Sequence changes at a nanobody interface with bacterial acylphosphatase

The starting design is a 118-residue nanobody that sits against two helices and an adjoining loop of a bacterial acylphosphatase. All structures and binding outcomes described here are computed predictions, not measurements.

Target: MPCLHVIVHGRVQGVGFRYFARHEARQRRLTGWVRNRPDGTVEAAARGSAPDLEHWIAALRSGPPAARVDRIERDEREIAGADDEFAIVD

Starting design: ELQLVESGGGLVQAGGSLTVSCAASGFTFGIYVEGWSRQAPGKERELVAYINYEGSIFYEDTVKGRFTISRDNAKNTLYLQMNSLKPEDTAMYYCARKAYGANAQPYWGQGTQVTVSG

Structure prediction before any mutation:
Amino acid sequence: MPCLHVIVHGRVQGVGFRYFARHEARQRRLTGWVRNRPDGTVEAAARGSAPDLEHWIAALRSGPPAARVDRIERDEREIAGADDEFAIVD
Amino acid sequence: ELQLVESGGGLVQAGGSLTVSCAASGFTFGIYVEGWSRQAPGKERELVAYINYEGSIFYEDTVKGRFTISRDNAKNTLYLQMNSLKPEDTAMYYCARKAYGANAQPYWGQGTQVTVSG
Repeated sequence: MPCLHVIVHGRVQGVGFRYFARHEARQRRLTGWVRNRPDGTVEAAARGSAPDLEHWIAALRSGPPAARVDRIERDEREIAGADDEFAIVD
Repeated sequence: ELQLVESGGGLVQAGGSLTVSCAASGFTFGIYVEGWSRQAPGKERELVAYINYEGSIFYEDTVKGRFTISRDNAKNTLYLQMNSLKPEDTAMYYCARKAYGANAQPYWGQGTQVTVSG
């Protein structure tokens, strides 16, 4: 199954974005992780079916109620931890 | 002009119940992501619960089983029913709403204070 790496830009820290990303991923049985980066972005990796990944990305573009999502960088690549149960990491 | 107005906060004893409301006005018909956040003194604002555009509901771990989020479309009002309240639930409770989609602007209410004693 494909693996995506994403960087989310906007007002995305301090608004519950990581909990949102994990919840939406687990609802779609995606594995992977999410974390805050020091530059104010949110970074994630996810593996699952292509349709489930696209639905997850669409959810991230909207974000939780308090977030403003300006842009998402994405690319397909293998990344460490992508096969683990979806979790918030450091 | 878009407004979210929270109400229903107050002082309640530990173990008690309280329902807070968020009345929305000025919003056009559409699909929204809606939710509640709270901020305790000296802490960052944290997400408590939300309803996504598909109706899926998220609860933060410490409130699962005690809090219930719901909405009344006819009144354009979001609710958070809080049962089995604990002193650590003491916070200013804010509702937020955002149209579903990329680049949507979030809207916040002014907040309503919930204080749990005992």

Numbering is sequential along each chain, not by an antibody scheme. The binder's CDR2 faces the target helix bearing Y19, F20, H23 and E24. Its CDR3 follows the target from S62 through the loop G63–A67, where P65 rests against binder residues V33, Y50, A96 and K98. This design is the first baseline, and only a variant that improves on the baseline replaces it.

1. A96L and K98V, in CDR3, are together predicted to weaken binding greatly. Both original residues touch target P65, and K98 hydrogen-bonds to the backbone of S62, P64 and A67. The variant cannot be placed reliably. Valine's side chain cannot supply those bonds, although crowding by leucine may also contribute.

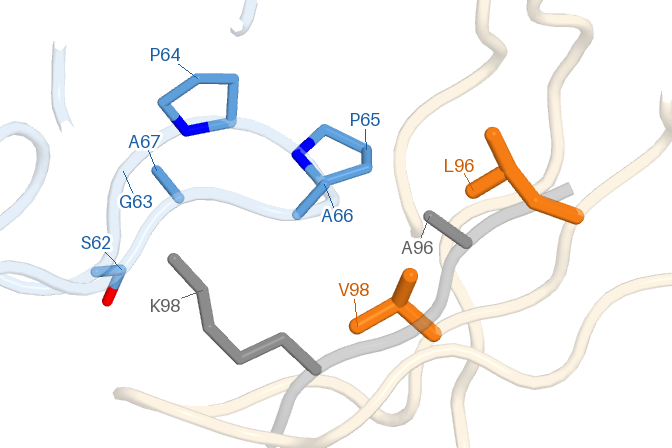
K98V and A96L beside target S62–A67, with old side chains gray, new ones orange and target residues blue. These views use one predicted model apiece and draw its polar contacts as dashes; a bond that most other predictions lack is treated as absent in the text.

2. With S56N in CDR2, the nanobody is expected to be a weaker binder. Serine hydrogen-bonds to target H23, whereas the variant has no dependable pose. The longer amide may fit poorly in these surroundings.

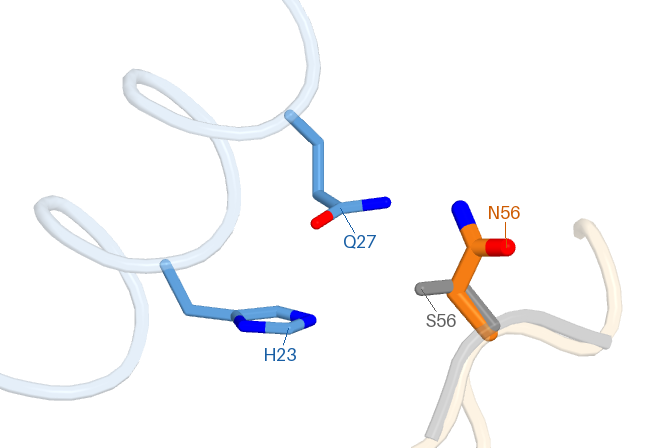
S56N with target H23 and Q27.

3. Y50I in CDR2 and G101P in CDR3 make the modelled interface deteriorate sharply. Y50 lies against target F20 and P65 and hydrogen-bonds to E24, while the G101 backbone bonds to S62. The variant's placement is uncertain, and either losing the tyrosine or stiffening the loop could be responsible.

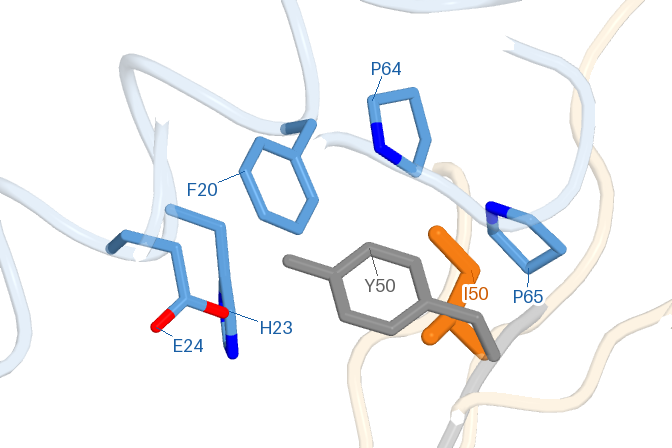
Y50I, laid onto the earlier pose, near target F20, E24 and P65.

4. Combining N52R in CDR2 with N103Y in CDR3 leaves predicted binding about the same. R52 turns a hydrogen bond with target E24 into a salt bridge but approaches the positive R28. Y103 rests on target V69 and D70, which asparagine only grazed. Losses elsewhere, including binder E54's salt bridge to R28, may offset these gains. Neither change is kept.

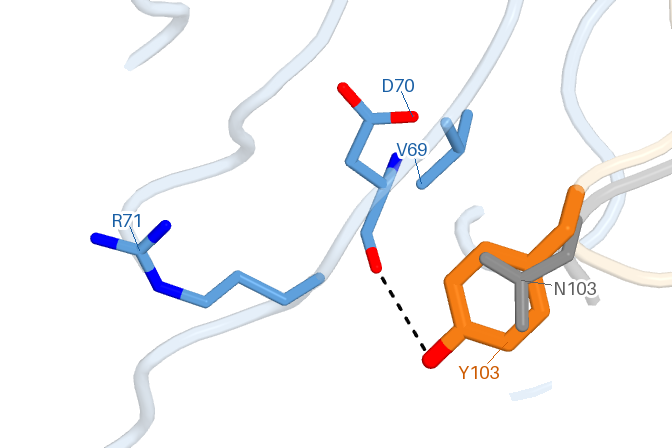
N103Y beside target V69, D70 and R71.

5. V33I in CDR1 and N103G in CDR3 are predicted to strengthen binding. The larger isoleucine retains target P65 and reaches F20, extending a hydrophobic patch. G103 forms a backbone-to-backbone hydrogen bond with target V69, perhaps because removing the side chain lets the loop approach that strand. Their contributions cannot be separated, and both enter the baseline.

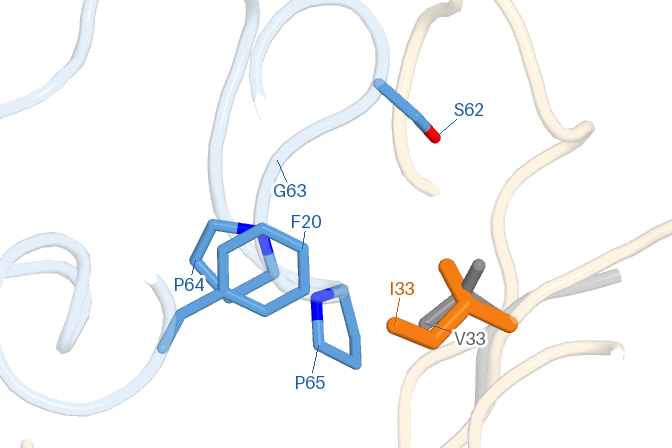
V33I with target F20 and S62–P65.

6. A variant carrying Y50I, F58T, G103W and P106E is expected to be a far weaker binder. No reliable pose emerges. In the baseline, the two CDR2 aromatics cover target Y19, F20, H23 and P65, while in CDR3, G103 bonds to V69 and P106 touches A66. Lost ring surface, added bulk and new charge are all plausible causes.

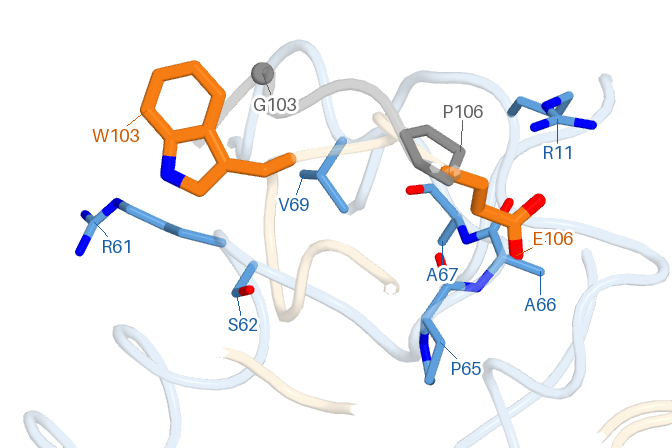
G103W and P106E, laid onto the earlier pose, near target R61, A66 and V69.

7. The modelled interface deteriorates greatly with E54R and I57N in CDR2. Reversing the charge at position 54 replaces a salt bridge to target R28 with likely repulsion, while position 57 only brushes H23 before and after. Binder I33, Y50 and N52 also lose contacts with that helix, suggesting a wider disturbance.

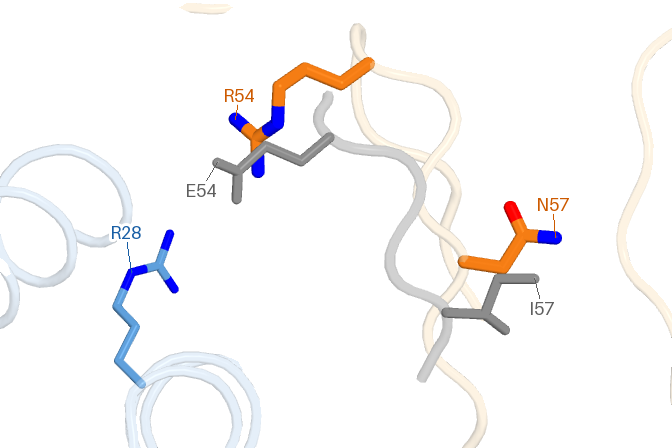
E54R and I57N with target R28.

8. S56N in CDR2, with A99E, A102Y and Q105S in CDR3, improves the modelled interface. Where alanine touched only target R61, Y102 hydrogen-bonds to it and spreads across the strand V69–I72. N56 bonds to target H23 and E24 instead of H23 and Q27, while E99 and S105 make little contact. The broad tyrosine contact is the likeliest explanation, since S56N alone was unfavourable, but it is not isolated. All four changes join the baseline.

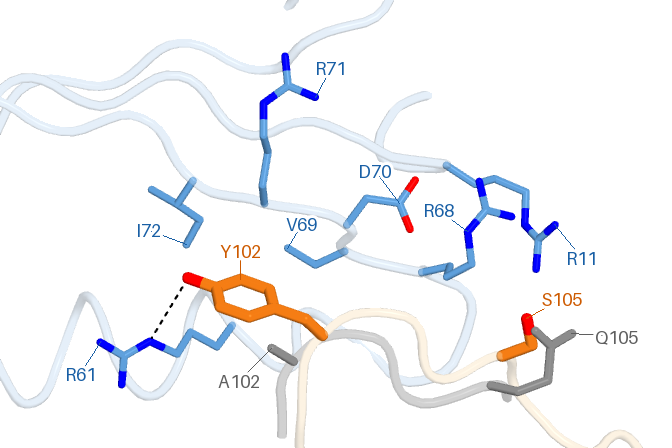
A102Y and Q105S with target R61 and R68–I72.

9. G101Y in CDR3 is predicted to weaken binding. Like glycine, the tyrosine scarcely reaches target R61, and hydrogen bonds from binder Y102 to R61 and binder Y53 to the target A58 backbone disappear. Glycine's flexibility may help position its neighbour.

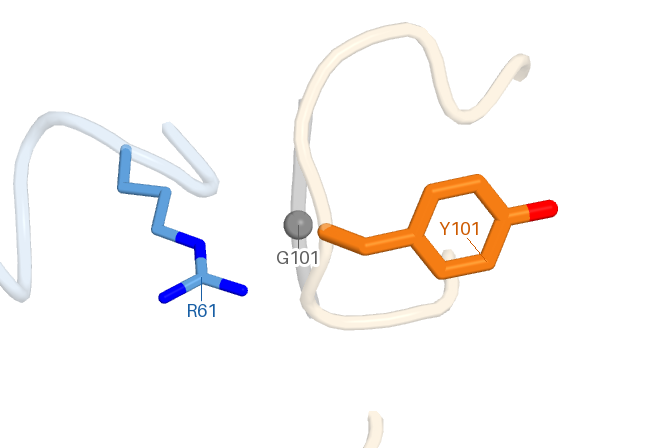
G101Y beside target R61.

10. N52T in CDR2 is expected to give a stronger binder. Threonine gives up the hydrogen bond to target E24, and other polar contacts go too, including binder E54's salt bridge to R28. Binder I33 regains contact with target F20, lost in variant 8, but the contacts do not clearly explain the improvement. The change is carried forward.

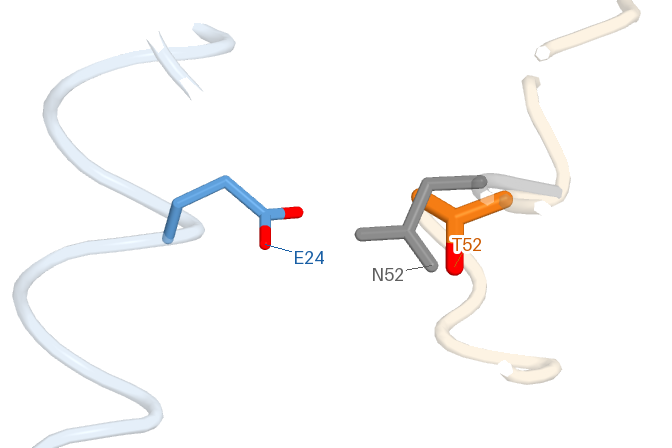
N52T beside target E24.

11. With P106V in CDR3, the modelled interface deteriorates. Valine keeps proline's contact with target A66 and adds P65, yet binder I33 loses F20 and P64, and binder K98 no longer packs against A67. Proline's rigidity may maintain a loop shape that supports those contacts.

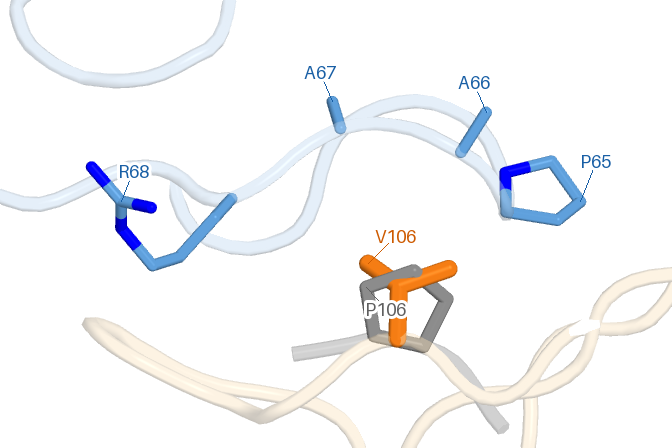
P106V with target P65–R68.

12. On its own, Y50L in CDR2 is predicted to weaken binding severely, leaving no trustworthy pose. Leucine is hydrophobic but lacks both the ring that lies against target F20 and P65 and the hydroxyl that bonds to E24. Hydrophobicity alone appears insufficient here.

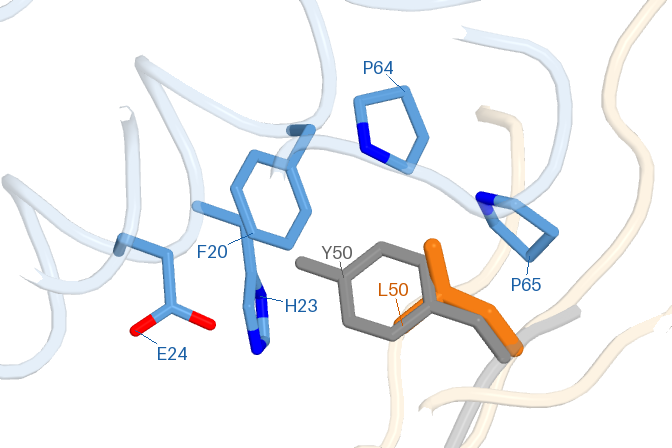
Y50L near target F20, E24 and P65.

13. K98F and Y102V, in CDR3, are expected to produce a much weaker binder. The pose changes. F98 still touches target P65 but cannot reproduce lysine's hydrogen bonds to the backbone of S62, G63, P64 and A67. V102 loses target R61 and the strand, merely skimming S62. Either loss could unseat the nanobody.

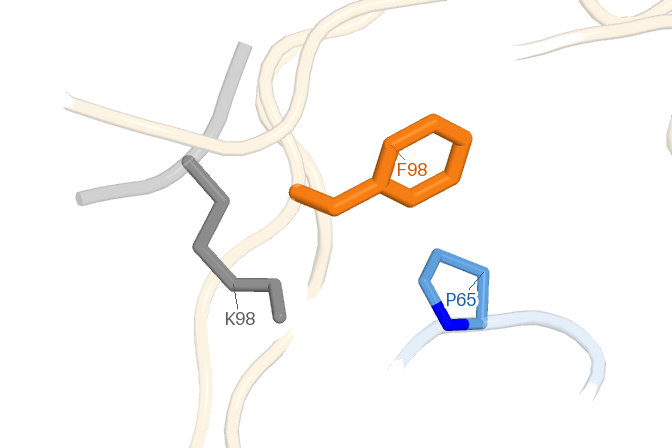
K98F beside target P65, with the old binder laid onto the new pose.

14. Predicted binding is essentially unchanged by I57R in CDR2. Both residues hydrogen-bond to target H23 through their own backbone, which probably explains why the side chain matters little. Bonds gained by binder N56 and G101 bring no clear benefit, and the baseline retains isoleucine.

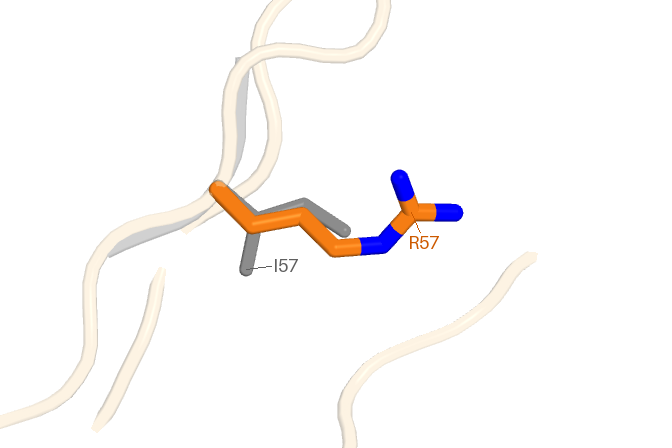
I57R, with no target residue near enough to draw.

15. I33V, N56S, K98N and Y102T, spanning the three CDRs, cause the modelled interface to deteriorate greatly. V33 keeps target P65 but loses F20 and P64. S56 still bonds to target E24 and exchanges contact with Q27 for a bond to H23. The shorter, neutral N98 bonds to the target backbone at S62 and A67 but no longer at G63 or P64. T102 leaves the strand, and binder G103 loses its bond to V69. The cost may be shared among several changes.

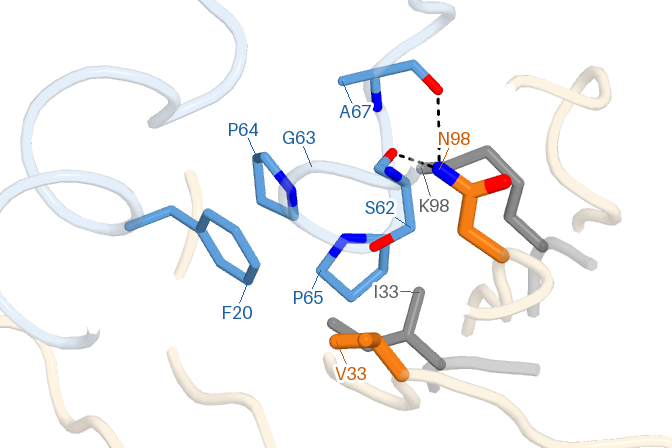
K98N and I33V with target F20, S62–P65 and A67.

16. I33V in CDR1 and Y102A in CDR3 are predicted to weaken binding sharply. Valine again touches only target P65, and alanine hardly reaches R61 or V69, giving up tyrosine's hydrogen bond and strand coverage. Binder K98 is unchanged, so it apparently cannot compensate for shrinking both side chains.

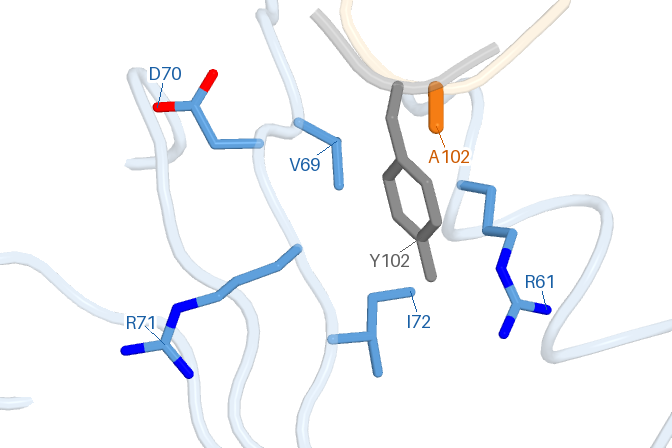
Y102A with target R61 and V69–I72.

The best design overall is variant 10, which carries V33I, N52T, S56N, A99E, A102Y, N103G and Q105S. Its interface is modelled with confidence, and it is expected to be a far stronger binder than the starting design.

Final design: ELQLVESGGGLVQAGGSLTVSCAASGFTFGIYIEGWSRQAPGKERELVAYITYEGNIFYEDTVKGRFTISRDNAKNTLYLQMNSLKPEDTAMYYCARKEYGYGASPYWGQGTQVTVSG

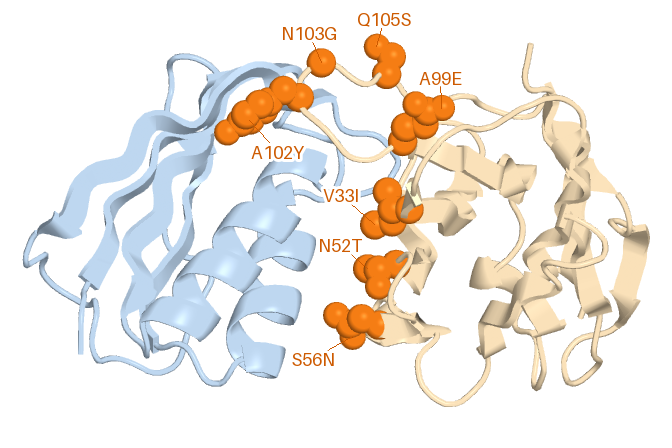
The final complex, with the target pale blue, the binder pale orange and side chains that differ from the start as orange spheres.

The predictions favour a binder that surrounds target P65 and reaches both the neighbouring helix and the strand. Around target F20 and P65, they favour isoleucine at binder position 33 and tyrosine at 50, whose hydroxyl also reaches E24. A long, positive hydrogen-bond donor at 98 appears to suit the target loop's backbone, while tyrosine at 102 covers R61 and V69–I72 beside a backbone-bonding glycine at 103. Binder N56 and F58 add polar and aromatic contact along the helix. Of these preferences, only Y50 is supported by a single change, and the others are inferred from combinations.

Single changes also favour threonine over asparagine at 52, glycine over tyrosine at 101 and proline over valine at 106. The predictions argue against aliphatic replacements for Y50, hydrophobic or shorter residues at 98, small residues at 102 and, more tentatively, a positive charge at 54 facing target R28.